Fitting an antibody to an Hfq-related protein from Synechococcus

How does an antibody grip a surface that is both charged and greasy? This site, on an Hfq-related RNA-binding protein from an unclassified Synechococcus, sets valines and a phenylalanine among acidic side chains and arginines. A binder has to cover the nonpolar groups while offering partners to any charges it takes out of water.

Target sequence: MTYRFSLADRAVVTDFNTGIPSVRRLQKVIKDRETLEVKLNTGDVFVGQLRWQDPDCLCLADTEGRESLLWRSAIAFIKVRPQS

Starting antibody Fv: VH: EVQLVESGGGLVQPGRSLRLSCAASGFTFSEYSMHWVRQVPGKGLEWVSGIYLNGGSTGYVKSVKGRFTISRDNAKNSLYLQMNSLRAEDTALYYCVKRDYTPSISFGVLSWGQGTLVTVSS VL: DIQMTQSPSTLSASVGDRVTITCRASQSIVNFLAWYQQKPGKAPKFLIYKGSNLDRGTPSRFSGSGDGTEFSLTISSLQPDDFATYYCLEILTRPYTFGQGTKVEIK

Predicted starting complex, target first:
Amino acid sequence: MTYRFSLADRAVVTDFNTGIPSVRRLQKVIKDRETLEVKLNTGDVFVGQLRWQDPDCLCLADTEGRESLLWRSAIAFIKVRPQS
Amino acid sequence: EVQLVESGGGLVQPGRSLRLSCAASGFTFSEYSMHWVRQVPGKGLEWVSGIYLNGGSTGYVKSVKGRFTISRDNAKNSLYLQMNSLRAEDTALYYCVKRDYTPSISFGVLSWGQGTLVTVSS
Amino acid sequence: DIQMTQSPSTLSASVGDRVTITCRASQSIVNFLAWYQQKPGKAPKFLIYKGSNLDRGTPSRFSGSGDGTEFSLTISSLQPDDFATYYCLEILTRPYTFGQGTKVEIK
């Protein structure tokens, strides 16, 4: 999988996005600007919109715009919050 | 010791403007989001507006959006609320509020000033 | 926006009584709920964060419980200093919302 892309990289199918249902769901979360509730293995809870994801991290922004980088390995579960 | 001192309140007629100020000390002002909360005397509390650390990301309660503007000057350790097109319903004691910033741990900790009274009346 | 419903609005009690105040959120706020105490002519004083964690200056007779949409504040043995108005606050998303308040009065 290539993290940095040229135009040619758009033509290359990476299994990260198409082979993993959780990644596909989170892509939809980003596209639809859904709000996530993310619980860490520590018990800490983060709530916000997912701005981007990479193989190791999620970038979550709260309603004040504060970004937190959450390592996938530290996450116990994710809930998608109702939009209204 | 955290100290928040509001000023600029007073009696004004509907439709006029007023600018509130809050002088902050006892903490590194630029590291904390700041807020205005108001209270009609003898009544409940209402969050009015908030502003992030460096003046990014502002928020307003629906009833003041478009009329009030929150701002901060981190060099002067000061928070401001510009209140335009004032209405009788804006009559309240306005508190300057500092929020503890750690959203996963201390999200609900607020430090409050003593408030400045705004009265909007004919 | 999240709506907070606090009850009762007024509570009459005697020193030594156990009192309980409730807040209900219109949607889950997880544990993003704080409790505040206010006496006449004073700014609100912080008591509890994350629904149940006592602030360092909060007497141990105070406790908070709940998570999601239903929260409560309990004073196990009411003291003279506890006659005040209490507010819950959700601080999950802007605009942040206070409950309507509960005035605890001498019976």

Numbering is sequential along each chain, and heavy and light always denote the antibody. All structures and binding effects here are computed, not measured.

At the start, heavy Ser33, heavy Arg99 and light Tyr96 converge on Glu64 in a target loop, while heavy Tyr52 and Tyr101 rest against target Arg66. Light Val30, Phe32 and Leu92 cover the strand bearing target Val45 and Val47. This is our first working design.

Design 1. How does swapping heavy Arg99 to His fare against the working design? Result: It is predicted to fare better. Arginine forms a salt bridge with target Glu64, whereas histidine simply rests against it. A compact ring may fit better around a glutamate that already has other polar partners. The swap is carried forward.

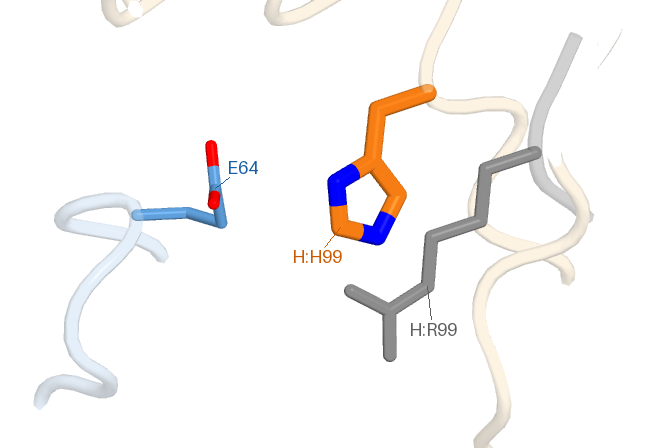
Heavy Arg99 to His beside target Glu64, with the old side chain gray, the new one orange and the target blue. Dashes in these pictures mark polar contacts in a single prediction; some don't hold up in repeat predictions, and the text doesn't count them.

Design 2. If we can afford only swaps that improve binding, does heavy Tyr101 to Glu qualify? Result: It doesn't; predicted binding falls sharply. Tyrosine lies against target Arg66, but with glutamate the antibody cannot be placed reliably. An acid might seem a natural partner for arginine, yet it gives up the broad ring and may be repelled by the site's own acids. Tyrosine stays.

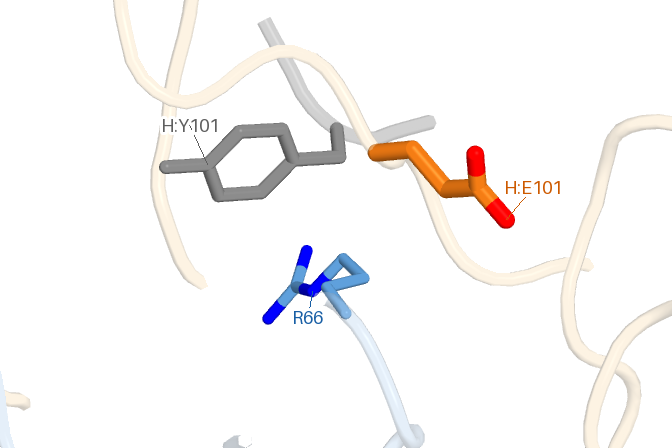
Heavy Tyr101 to Glu beside target Arg66.

Design 3. Does heavy Ser57 to Asp, together with heavy His99 to Arg, make a better binder? Result: No, a far worse one is predicted. Serine hydrogen-bonds to the backbone of target Thr63 and histidine touches target Glu64; after the swaps, no dependable complex emerges. Arginine undoes the earlier gain, and aspartate may add repulsion near the acidic loop. Neither is kept.

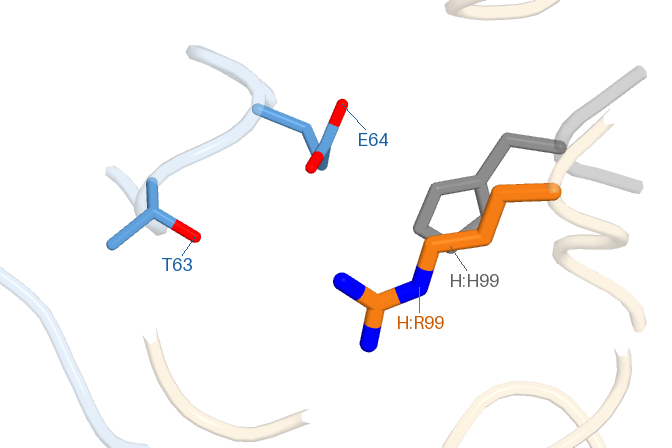
Heavy His99 to Arg with target Thr63 and Glu64.

Design 4. Is binding preserved with light Val30 to Leu? Result: No, modelled binding is reduced. Both side chains touch target Glu37 and Val45, so the contacts do not explain the loss. Valine stays.

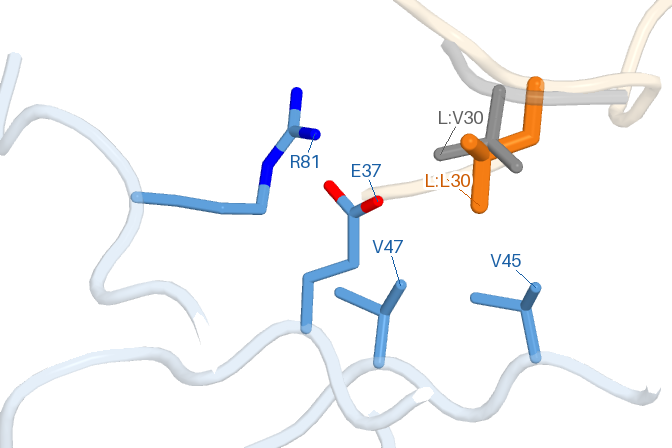
Light Val30 to Leu among target Glu37, Val45, Val47 and Arg81.

Design 5. Is binding worse or better with light Phe32 to Leu? Result: Worse, by prediction. Phenylalanine sits on target Val45 in the working design, while leucine meets Val47 instead. Light Thr93 and Arg94 also lose their packing against the target loop. The ring may therefore help seat the neighbouring part of the light chain, and it is retained.

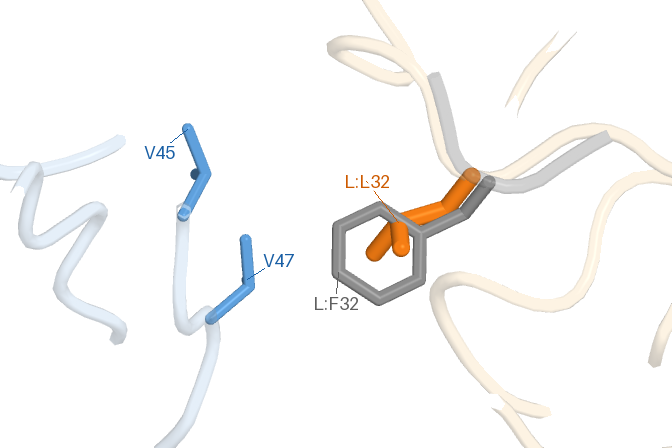
Light Phe32 to Leu with target Val45 and Val47.

Design 6. What happens if we go with heavy Tyr101 to Val? Result: Computed binding gets weaker. Valine still touches target Arg66, and heavy Tyr52 and light Phe32 gain contacts with target Thr63 and Val47, respectively. But light Arg94 loses its backbone hydrogen bond to target Thr63 and its packing on that loop, suggesting that the smaller residue lets the interface shift. The swap is dropped.

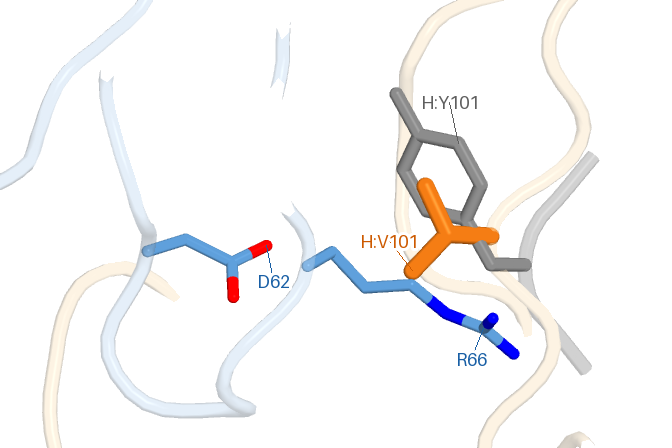
Heavy Tyr101 to Val near target Asp62 and Arg66.

Design 7. How does light Leu92 to Phe compare with the working design? Result: It is predicted to fare far worse. Leucine nestles against target Val47, whereas phenylalanine leaves the binding arrangement uncertain. Both are hydrophobic, so the likely trouble is the ring's size and rigidity. Leucine stays.

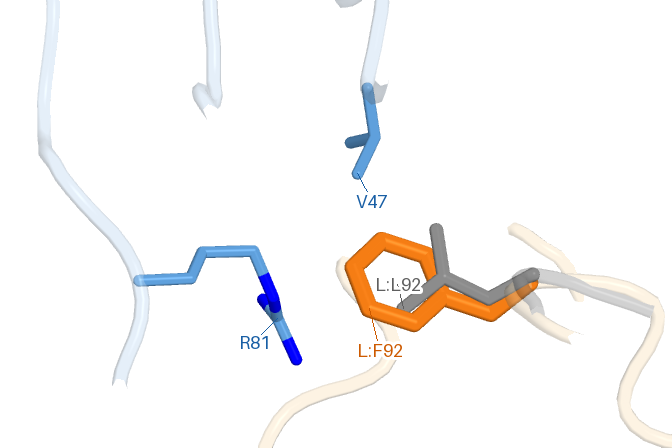
Light Leu92 to Phe, laid onto the earlier design's pose, with target Val47 and Arg81.

Design 8. With a budget only for improvements, does heavy His99 to Arg plus light Phe32 to Ile qualify? Result: It doesn't; expected binding drops steeply. The original rings touch target Glu64 and Val45, respectively, and without them there is no trustworthy placement. Isoleucine may compound the cost of restoring arginine, though it is not tested alone. Both swaps are discarded.

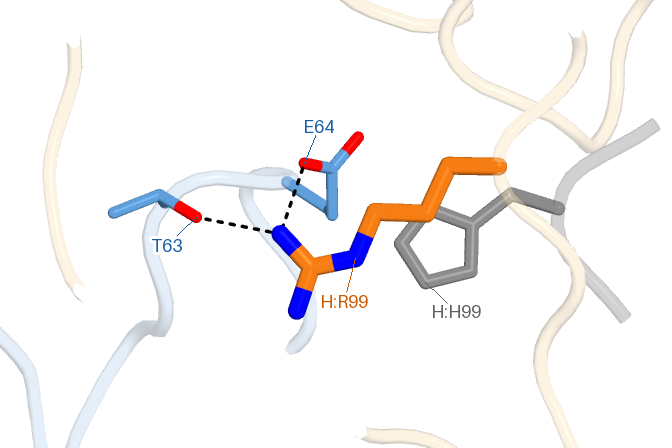
Heavy His99 to Arg beside target Thr63 and Glu64.

Design 9. Does light Arg94 to Phe make this a better binder? Result: No, a much worse one in the prediction. Arginine hydrogen-bonds with target Thr63, forms a salt bridge with Glu64 and lies against both. Phenylalanine yields no convincing complex, plausibly because its side chain offers neither charge nor hydrogen-bond donors. Arginine stays.

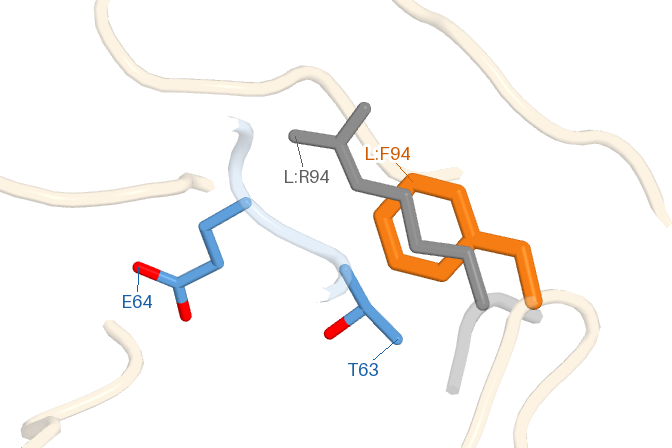
Light Arg94 to Phe with target Thr63 and Glu64.

Design 10. Is binding preserved with light Leu92 to Thr and light Thr93 to Asn? Result: No, predicted binding is greatly reduced. The old residues touch target Val47 and Thr63, respectively; the new ones cannot be located with confidence. A short, polar threonine may cover the valine poorly, but the two effects cannot be separated. Neither swap is kept.

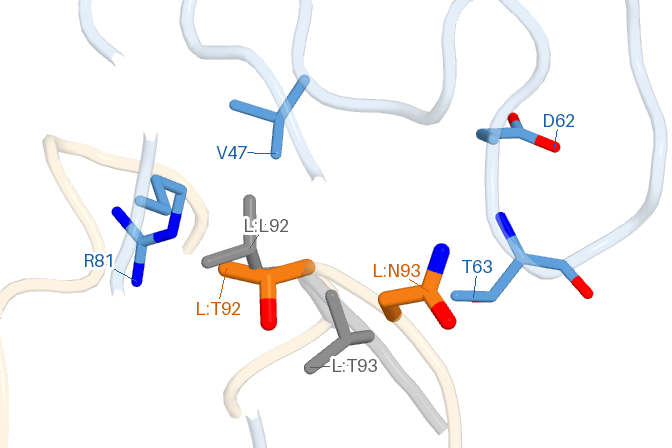
Light Leu92 to Thr and Thr93 to Asn, laid onto the earlier design's pose, with target Val47, Asp62, Thr63 and Arg81.

Design 11. Is binding worse or better with light Phe32 to Leu and light Leu92 to Tyr? Result: Far worse, as modelled. The residues covering target Val45 and Val47 both change, and no reliable arrangement remains. Light Leu32 alone still gives a defined complex in design 5, so the further damage again points to an aromatic ring fitting poorly at light position 92. The working design stands.

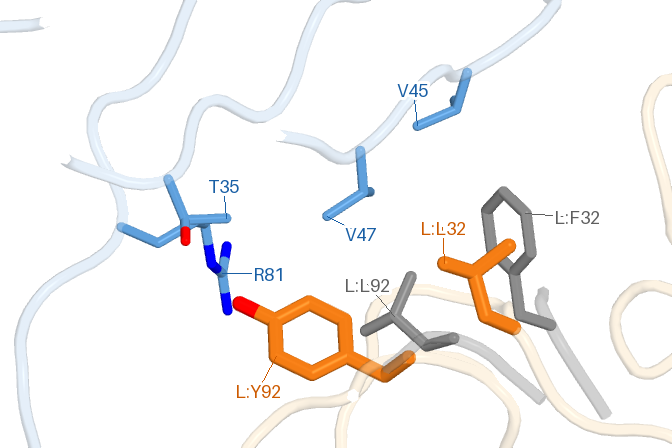
Light Leu92 to Tyr and Phe32 to Leu with target Thr35, Val45, Val47 and Arg81.

Design 12. What happens with heavy Leu53 to Phe and heavy Ile105 to Met? Result: Predicted binding improves. Neither old residue touches the target consistently. Now phenylalanine grazes target Glu64 and Gly65, and methionine lies against target Arg66. Heavy Tyr52 gains a hydrogen bond to the backbone of target Thr63, light Tyr96 meets that threonine, and light Phe32 reaches target Val47, although light Thr93 and Arg94 lose packing on the loop. Methionine's flexible reach may help, but neither swap can take the credit alone. Both enter the working design.

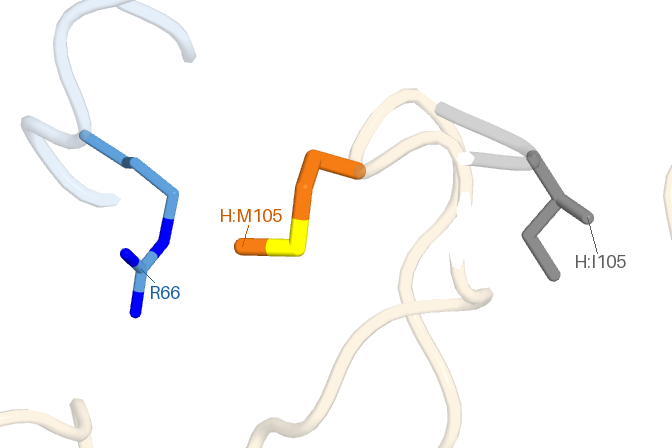
Heavy Ile105 to Met beside target Arg66, with the old binder laid onto the new pose.

Design 13. How does heavy Phe53 to Asn, paired with heavy Tyr101 to Phe, fare? Result: It is predicted to fare worse. Asparagine gives up the glancing contact with target Glu64 and Gly65. Heavy Phe101 still meets target Arg66, but lacks the hydroxyl with which tyrosine now bonds to target Asp62. Either loss could matter, and a new hydrogen bond from heavy Tyr52 to the backbone of target Gly65 does not compensate. Neither swap is kept.

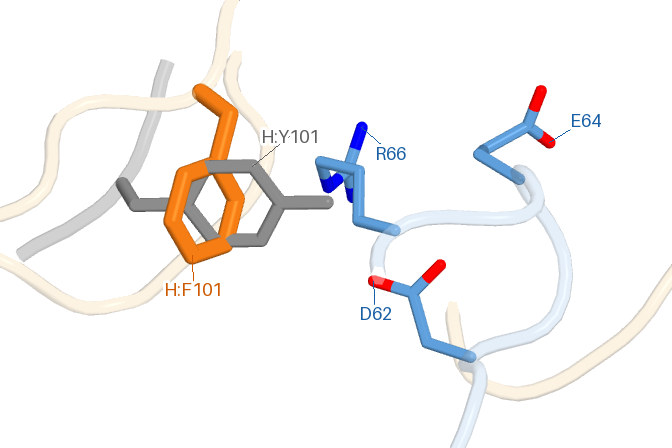
Heavy Tyr101 to Phe with target Asp62, Glu64 and Arg66.

Design 14. If only gains earn a place, does heavy Ser106 to Gly qualify? Result: It doesn't; computed binding goes far down. Serine rests against target Phe46, while glycine makes no lasting contact, though heavy Tyr52 gains packing on target Thr63. So large a cost for so small a side chain suggests that glycine may also loosen the heavy CDR3 loop. Serine stays.

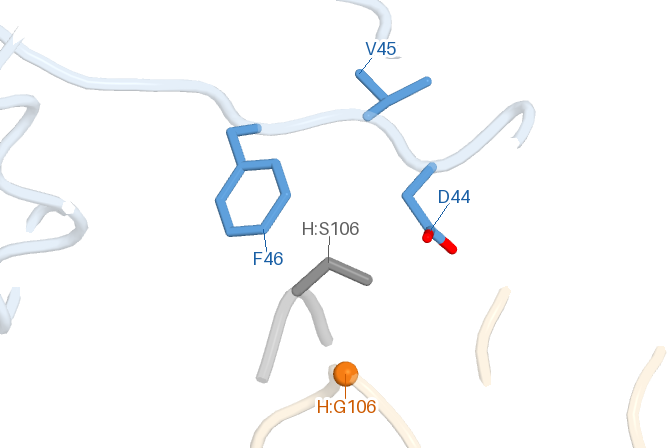
Heavy Ser106 to Gly near target Asp44, Val45 and Phe46.

Design 15. Does heavy Tyr101 to Leu make a better binder? Result: No, a worse one is expected. Leucine keeps neither the hydrogen bond to target Asp62 nor the contact with Arg66. Hydrophobic bulk apparently cannot replace a flat ring with a polar tip. Tyrosine stays.

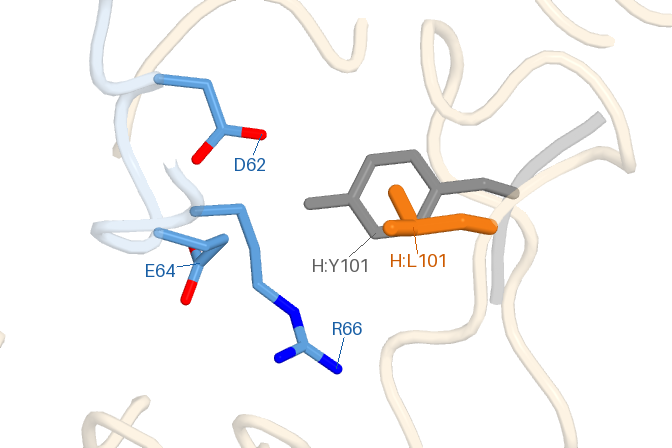
Heavy Tyr101 to Leu with target Asp62, Glu64 and Arg66.

The best overall is design 12, which carries heavy Leu53 to Phe, Arg99 to His and Ile105 to Met. It is predicted to bind far better than the start, with moderate confidence in its modelled interface.

Final sequence: VH: EVQLVESGGGLVQPGRSLRLSCAASGFTFSEYSMHWVRQVPGKGLEWVSGIYFNGGSTGYVKSVKGRFTISRDNAKNSLYLQMNSLRAEDTALYYCVKHDYTPSMSFGVLSWGQGTLVTVSS VL: DIQMTQSPSTLSASVGDRVTITCRASQSIVNFLAWYQQKPGKAPKFLIYKGSNLDRGTPSRFSGSGDGTEFSLTISSLQPDDFATYYCLEILTRPYTFGQGTKVEIK

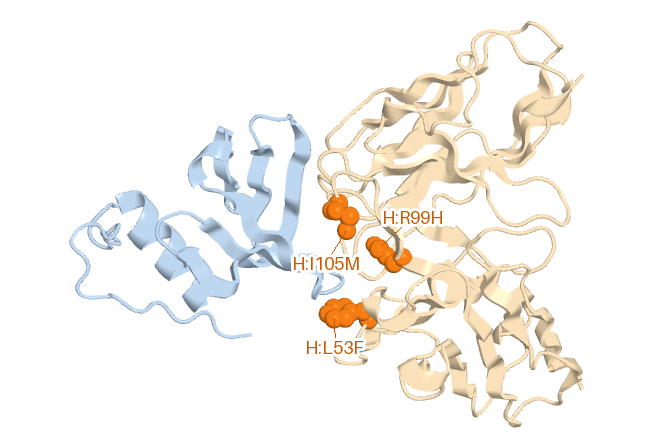
The whole final complex, with the target pale blue, the binder pale orange and side chains that differ from the start as orange spheres.

So what does this target want? Around target Thr63 and Glu64, the predictions favor hydrogen bonds from heavy Ser33, heavy Tyr52 and light Tyr96, a positive charge from light Arg94, and compact histidine at heavy 99. At target Asp62 and Arg66 they favor the ring and hydroxyl of heavy Tyr101, with heavy Met105 and Phe53 supported as a pair. Along the strands they favor closely fitted shapes: light Val30 on target Glu37, aromatic light Phe32 and aliphatic light Leu92 over the valines, and heavy Ser106 on target Phe46. Heavy Ser104 and light Lys50 partner target Asp44, though neither is varied.

The predictions disfavor aromatic rings at light 92 or 94, leucine at light 30 or 32, glycine at heavy 106, and acidic or aliphatic replacements for heavy Tyr101.